# Side-chain swaps in a minibinder against a CheW-like domain

One isoleucine stood out on the target, a CheW-like domain-containing protein from Verrucomicrobiota: it sat on a strand where both interface helices of a 63-residue minibinder reached it. Every structure and binding effect below came from calculation, not from experiment.

Target sequence: MKHRQFITFFIGDDLFGVDILLVREINRNFEVTPVDRAPSFVHGLLNLRGQIVTVINLALRLGLESKSPSSKTCSIIFKTNKDLSALQIEDFSQETSPDLVGLLVDKVGDVLIFDEEDIDHMPILSERIGSKFVNGVIKLNDRLLVTLNVSALFEFN

Starting binder: SEEVERLIESNAETVKRIFRRLGRRSGRGSPASAARVLKRLLERDSRIPQTEETRRRIEELFQ

Predicted complex (target, then binder):
Amino acid sequence: MKHRQFITFFIGDDLFGVDILLVREINRNFEVTPVDRAPSFVHGLLNLRGQIVTVINLALRLGLESKSPSSKTCSIIFKTNKDLSALQIEDFSQETSPDLVGLLVDKVGDVLIFDEEDIDHMPILSERIGSKFVNGVIKLNDRLLVTLNVSALFEFN
Amino acid sequence: SEEVERLIESNAETVKRIFRRLGRRSGRGSPASAARVLKRLLERDSRIPQTEETRRRIEELFQ
């Protein structure tokens, strides 16, 4: 039986998550350099200790309402595909990006643990969120946890 | 220095790759726009001297 650990985060009242193995770090309070005429969901570029990270606004990427930043706003920074390959994790096929990328989110939630069987990989979703961005859904007592397809979020074409 | 030159060149290639992924239309006038973005990104890197020579080197890499 295989356990899955998720870092969770919010856009408004909506709860999302990604496999913790995909995450490099969580970053707060860094200013970005805007990119003129980039797609509206591109928040900007960030120099993180000498490495350039592309940060996208998750709410806008999903077609949700974006709120003004608060003291809880942060970026979830992902490992690159090369970083993931180097871990040599058996039966792990998820990808991120060849470059450093991040998601701007309203706030970070709890780290949650589920069995693989708890994940519905073929959910019926509302029209609010495109199915290409969703890996699966986990039913919690009071809400759904929507697990994201990270590589799809960073495919800009 | 040689290390500084490598940092500038590496970051320039990264910015070029990012701009290509964002599409050509998002980068209209893009050599100047990309160079400006890199200059701003490197202003926050203490390893990079903030000199006219550095700024000219960045512009040169985007010609």

That residue, Ile52, formed a hydrophobic patch with the target's Leu45, while surrounding loops presented the charged Glu31, Asp36, Arg37 and Asp99. Each mutant was built on the best design so far and compared with it, and all swaps were in the binder.

## 1. Ser26 to Met, Leu41 to Glu

Ser26, in a loop, only grazed the target's Arg37, Ala38 and Pro39. Leu41, on helix 2, nestled among the target's Thr33, Leu45, Leu46, Asn47 and Ile52, with a backbone hydrogen bond to Asn47. Predicted affinity fell, and no reliable pose emerged. Burying a carboxylate in a hydrophobic patch was the likelier cause, though the swaps were not separated.

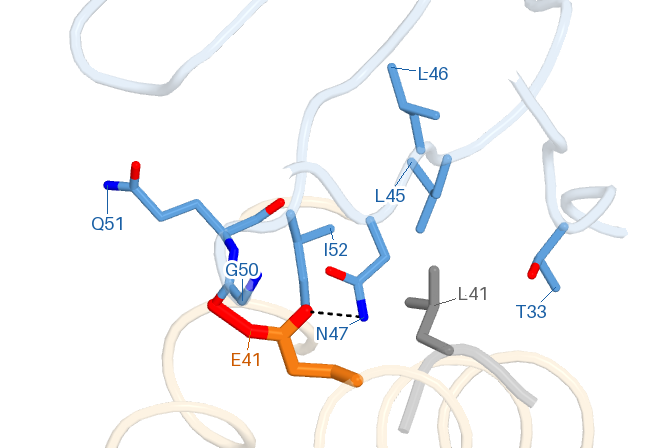
Leu41 to Glu, with the old side chain gray, the new one orange, and target residues including Leu45, Asn47 and Ile52 blue. The close-ups each come from a single predicted structure, whose polar contacts are dashed; the discussion ignores those that don't recur across predictions.

## 2. Val37 to Tyr, Arg47 to Gln

Val37 on helix 2 rested against the target's Thr33, and the binder's loop residue Arg47 brushed target Arg49 and Gly50. The calculation disfavored this mutant and could not place it with confidence. A tyrosine ring may have been too bulky for the space that valine filled.

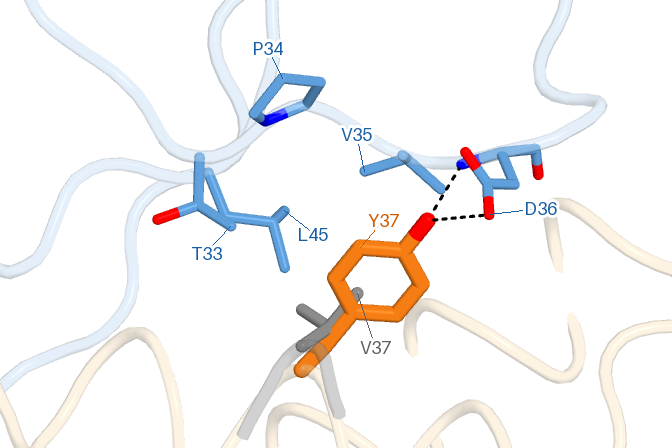
Val37 to Tyr beside the target's Thr33, Val35 and Leu45.

## 3. Arg17 to Asn, Arg44 to Leu

Both arginines made salt bridges, Arg17 on helix 1 to target Asp99 and Arg44 on helix 2 to target Glu31. The mutant was predicted to bind more weakly, and its pose was uncertain. Lost charge pairing was a plausible reason, but neither swap could be blamed individually.

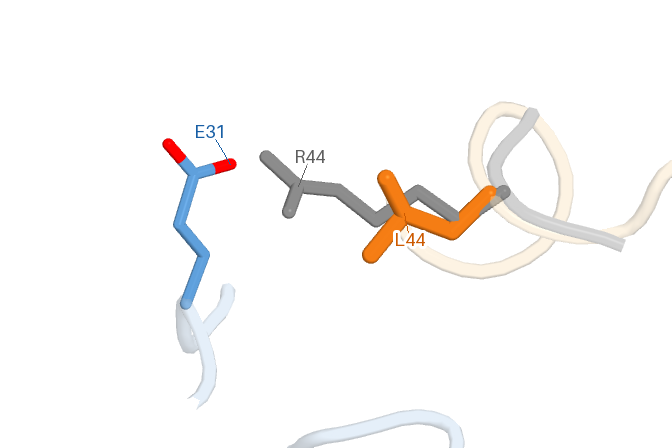
Arg44 to Leu near the target's Glu31.

## 4. Leu41 to Trp

This swap enlarged the side chain lying against the target's Leu45, Leu46, Asn47 and Ile52. It came out behind in the prediction, with no dependable binding mode. Hydrophobicity alone was apparently not enough: the rigid indole probably did not fit where leucine had.

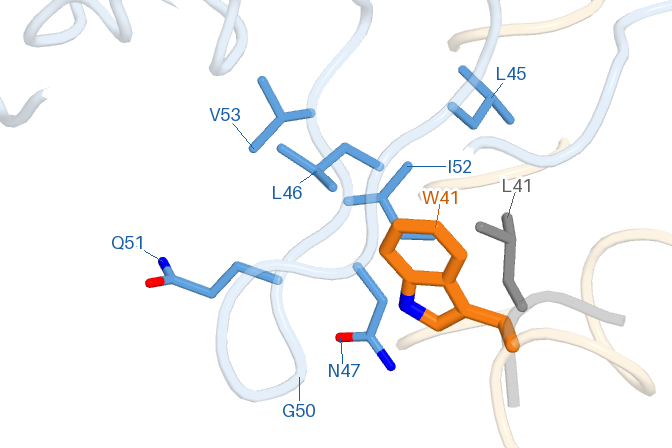
Leu41 to Trp among the target's Leu45, Leu46, Asn47 and Ile52.

## 5. Ser26 to Gln, Arg47 to Met

Both loop residues were peripheral, Ser26 skimming target Arg37 through Pro39 and Arg47 skimming target Arg49 and Gly50. Predicted affinity stayed about level, so neither swap was kept. The new side chains found no lasting partners, although the binder's Arg17 now also leaned against target Asp99. Arg47 looked dispensable, which pointed toward the tyrosine as the trouble in mutant 2.

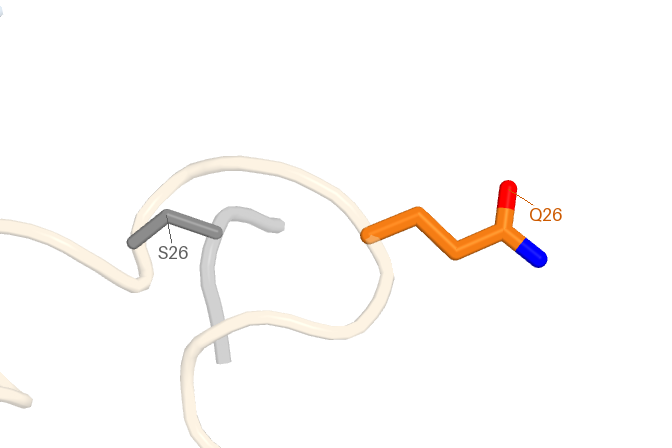
Ser26 to Gln, with the old binder laid onto the new pose and no target residue close enough to draw.

## 6. Ile18 to Ser

Ile18 reached from helix 1 to the target's Leu45. The swap was expected to hurt binding, and the model no longer settled on a trustworthy complex. Small, polar serine presumably left a gap over the hydrophobic patch that isoleucine had covered.

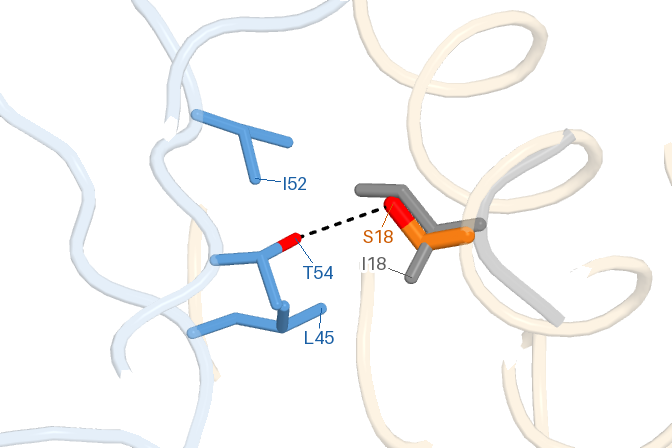
Ile18 to Ser facing the target's Leu45, Ile52 and Thr54.

## 7. Leu41 to Ile, Arg47 to Tyr

Leu41 lay on the target's Leu45 and Ile52 patch, whereas Arg47 hardly reached target Arg49 and Gly50. Predicted affinity dropped, and the binder's placement became doubtful. Isoleucine matches leucine in size but branches nearer the backbone, which may have spoiled the fit. Position 47 had tolerated methionine, though tyrosine could still have contributed.

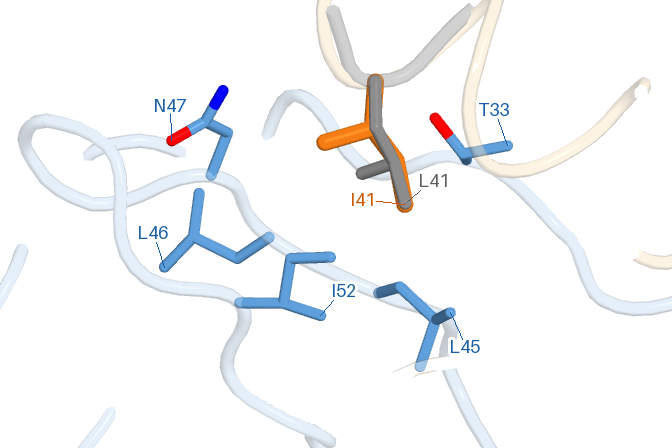
Leu41 to Ile against the target's Thr33, Leu45, Asn47 and Ile52.

## 8. Ser26 to Gln

Here Ser26, with its faint touch on target Arg37, Ala38 and Pro39, was changed alone. The prediction was essentially unmoved, and serine stayed. Gln26 did lie against Arg37, but an exposed contact between flexible side chains probably offered little.

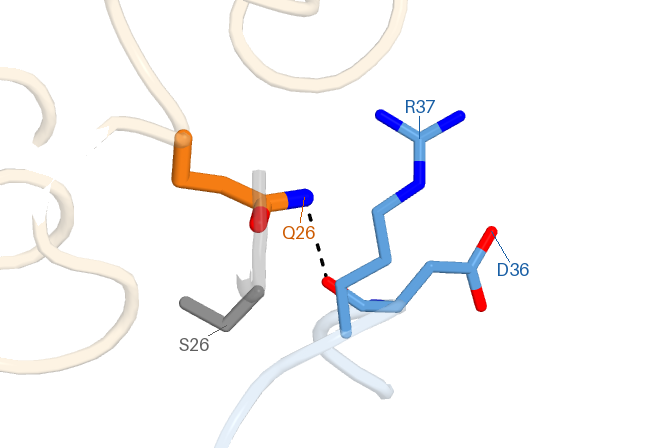
Ser26 to Gln near the target's Asp36 and Arg37, with the old binder laid onto the new pose.

## 9. Leu38 to Met

Leu38 on helix 2 made only glancing contact with the target's Ile52. The calculation neither favored nor disfavored methionine, and the swap was dropped. Met38 had no consistent target contact, suggesting that either hydrophobic residue served at this margin.

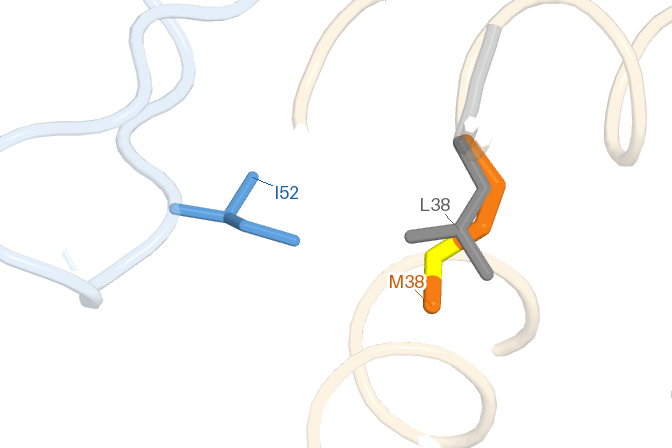
Leu38 to Met near the target's Ile52.

## 10. Leu42 to Asp, Arg44 to Met

On helix 2, Leu42 just reached target Asn47 and Arg44 paired with target Glu31. Weaker binding was predicted, without a well-defined pose. Aspartate is a poor helix former and might have unsettled the turn carrying the binder's Leu41. What the swap at position 44 added was unclear.

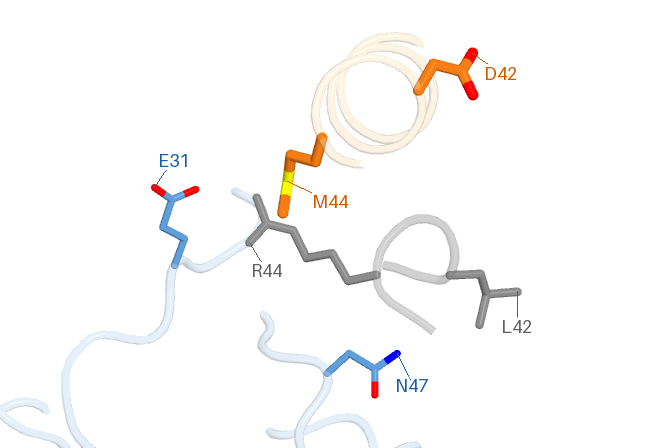
Arg44 to Met and Leu42 to Asp near the target's Glu31 and Asn47, with the mutant laid onto the earlier design's pose.

## 11. Arg40 to Val

Arg40 on helix 2 lay against the target's Thr33. The mutant finished roughly even in the prediction, leaving the starting binder as the best design so far. Val40 still touched Thr33, so this contact seemed to need only the nonpolar part of a side chain.

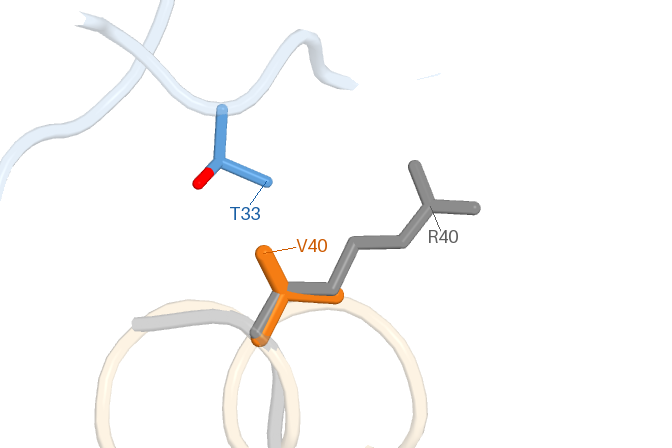
Arg40 to Val beside the target's Thr33.

## 12. Leu22 to Asn, Leu38 to Gln

Leu22 on helix 1 met the target's Phe156, while Leu38 grazed target Ile52. The pair was disfavored by the calculation, which found no convincing pose. Losing the hydrophobic contact with Phe156 was one likely cost, but polar residues could also have loosened the binder's own core.

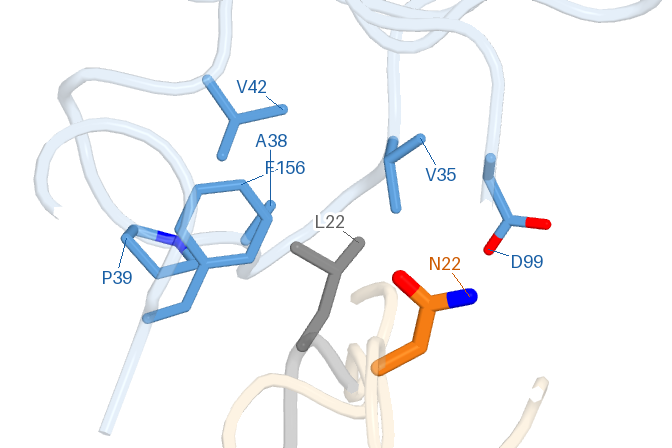
Leu22 to Asn near the target's Val35, Val42 and Phe156, with the mutant laid onto the earlier design's pose.

## 13. Ser33 to Glu

Ser33 on helix 2 had no persistent contact with the target. Predicted affinity rose, and this mutant became the best design so far. Glu33 lay along target Asp36 and hydrogen-bonded to its backbone, while the binder's Arg36 gained a hydrogen bond to the backbone of target Pro34. These bonds apparently outweighed the repulsion between the neighboring acids.

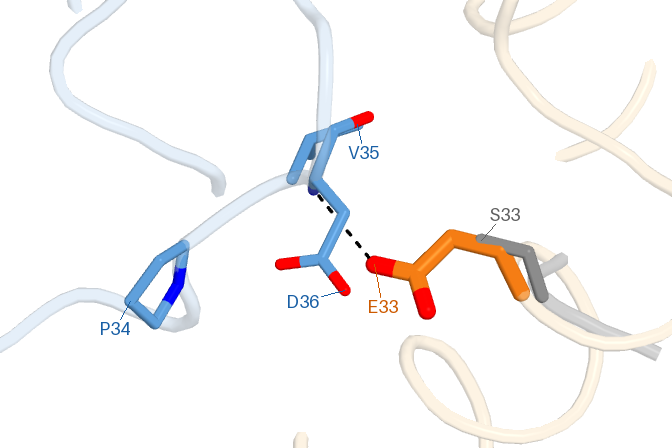
Ser33 to Glu alongside the target's Pro34, Val35 and Asp36.

## 14. Val37 to Met, Arg44 to Lys

In the Glu33 design, Val37 touched target Thr33 and Leu45, and Arg44 rested on target Glu31 in a salt bridge. The mutant came out behind in the prediction and was discarded.

Met37 added a contact with target Val35, Lys44 kept the salt bridge, and the binder's Ser26 bonded to the backbone of target Arg37. However, Glu33 lost its hold on target Asp36, and the binder's Arg36 lost its bond to target Pro34. The longer methionine may have nudged helix 2 away from that loop, though lysine's part was not isolated.

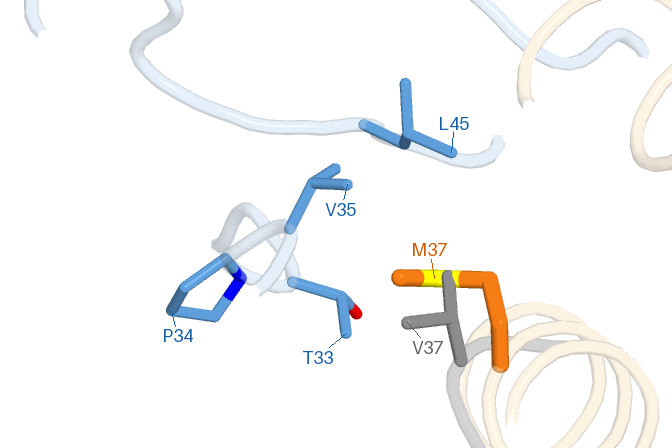
Val37 to Met against the target's Thr33, Pro34, Val35 and Leu45.

## 15. Glu33 to Asp

This swap shortened the side chain that bonded to the backbone of target Asp36. Predicted affinity fell, so glutamate stayed. Asp33 merely brushed target Arg37, and the bond from the binder's Arg36 to target Pro34 vanished. New contacts from binder Arg21 to the target's Phe154 backbone and from binder Arg24 to target Asn157 did not compensate. With the charge unchanged, reach was probably what set glutamate apart from aspartate, and from serine too.

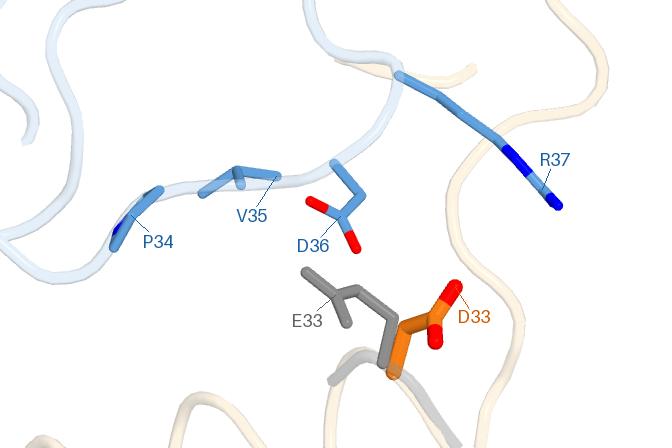
Glu33 to Asp beside the target's Pro34 through Arg37.

## 16. Arg24 to Leu, Ser30 to Asp

Neither loop residue had a regular partner on the target. The mutant was predicted to bind more tightly, and both swaps were carried forward with Glu33. Leu24 settled against target Arg37 and Ala38, Asp30 formed a salt bridge with Arg37, and the binder's Gly29 gained a backbone hydrogen bond to the same arginine. Making this arginine-rich binder loop less positive likely suited Arg37, but neither swap was tested alone.

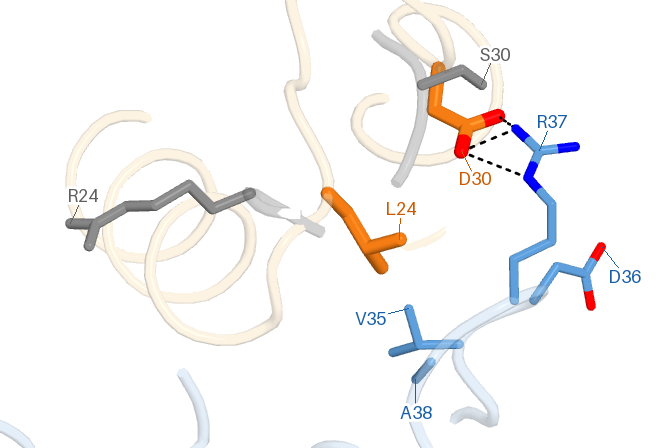
Arg24 to Leu and Ser30 to Asp near the target's Arg37 and Ala38, with the old binder laid onto the new pose.

## 17. Asn11 to Gln, Arg44 to Gln

Asn11 on helix 1 touched target Ile52, and Arg44 held its salt bridge to target Glu31. The calculation favored the mutant, and both swaps were kept. Gln11 stayed on Ile52 and added a hydrogen bond to the backbone of target Gly50, plausibly thanks to its extra methylene. Gln44 scarcely reached Glu31. The credit could not be divided, but Arg44's salt bridge was evidently not essential here.

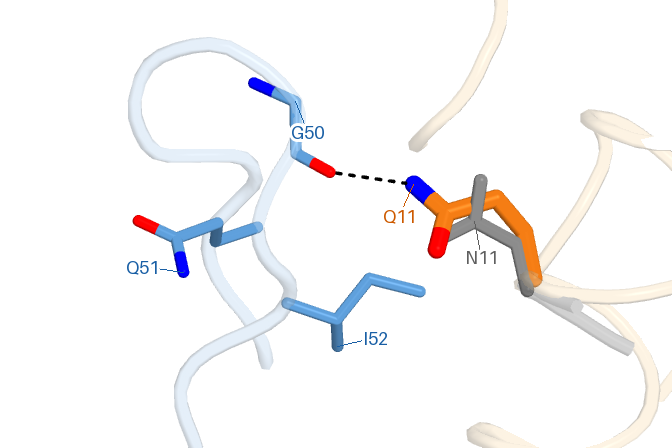
Asn11 to Gln beside the target's Gly50, Gln51 and Ile52.

## What the target wanted

Mutant 17 was the best design overall and came out far ahead of the start in the prediction. It carried Asn11 to Gln, Arg24 to Leu, Ser30 to Asp, Ser33 to Glu and Arg44 to Gln.

Final binder: SEEVERLIESQAETVKRIFRRLGLRSGRGDPAEAARVLKRLLEQDSRIPQTEETRRRIEELFQ

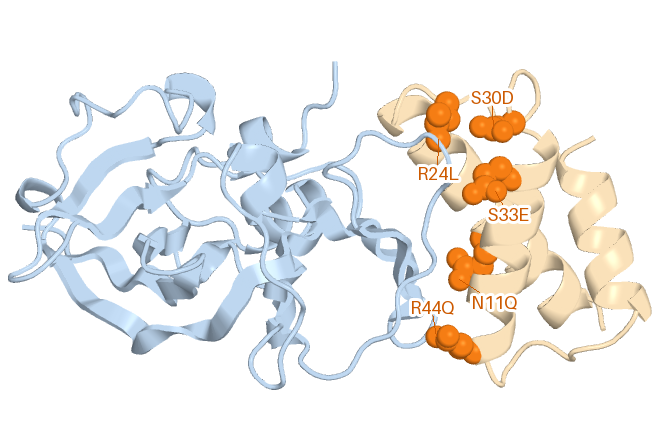
The final complex, with the target pale blue, the binder pale orange, and side chains that differ from the start as orange spheres.

The predictions favored a closely fitted aliphatic center: binder Leu41 on the target's Leu45 and Ile52 patch, Ile18 on Leu45, Val37 on Thr33 and Leu45, and Leu22 on Val42 and Phe156. The binder's Phe19, never swapped, covered target Val35. At the edges, binder Arg17 and Arg21 paired with target Asp99, and in the final model binder Arg40 paired with target Glu31.

The predicted gains came around the rim. The calculation favored polar side chains long enough to reach the target's backbone, namely Glu33 and, as part of a pair, Gln11. It also favored Leu24 and Asp30 together around target Arg37. Binder positions 26, 38, 40 and 47 tolerated some swaps without predicted benefit.

The predictions argued against tryptophan at binder position 41, serine at 18 and the shorter acid at 33. With less certainty, because those swaps came in pairs, they also argued against charge or altered branching at 41, larger residues at 37, asparagine at 17 or 22, and aspartate at 42.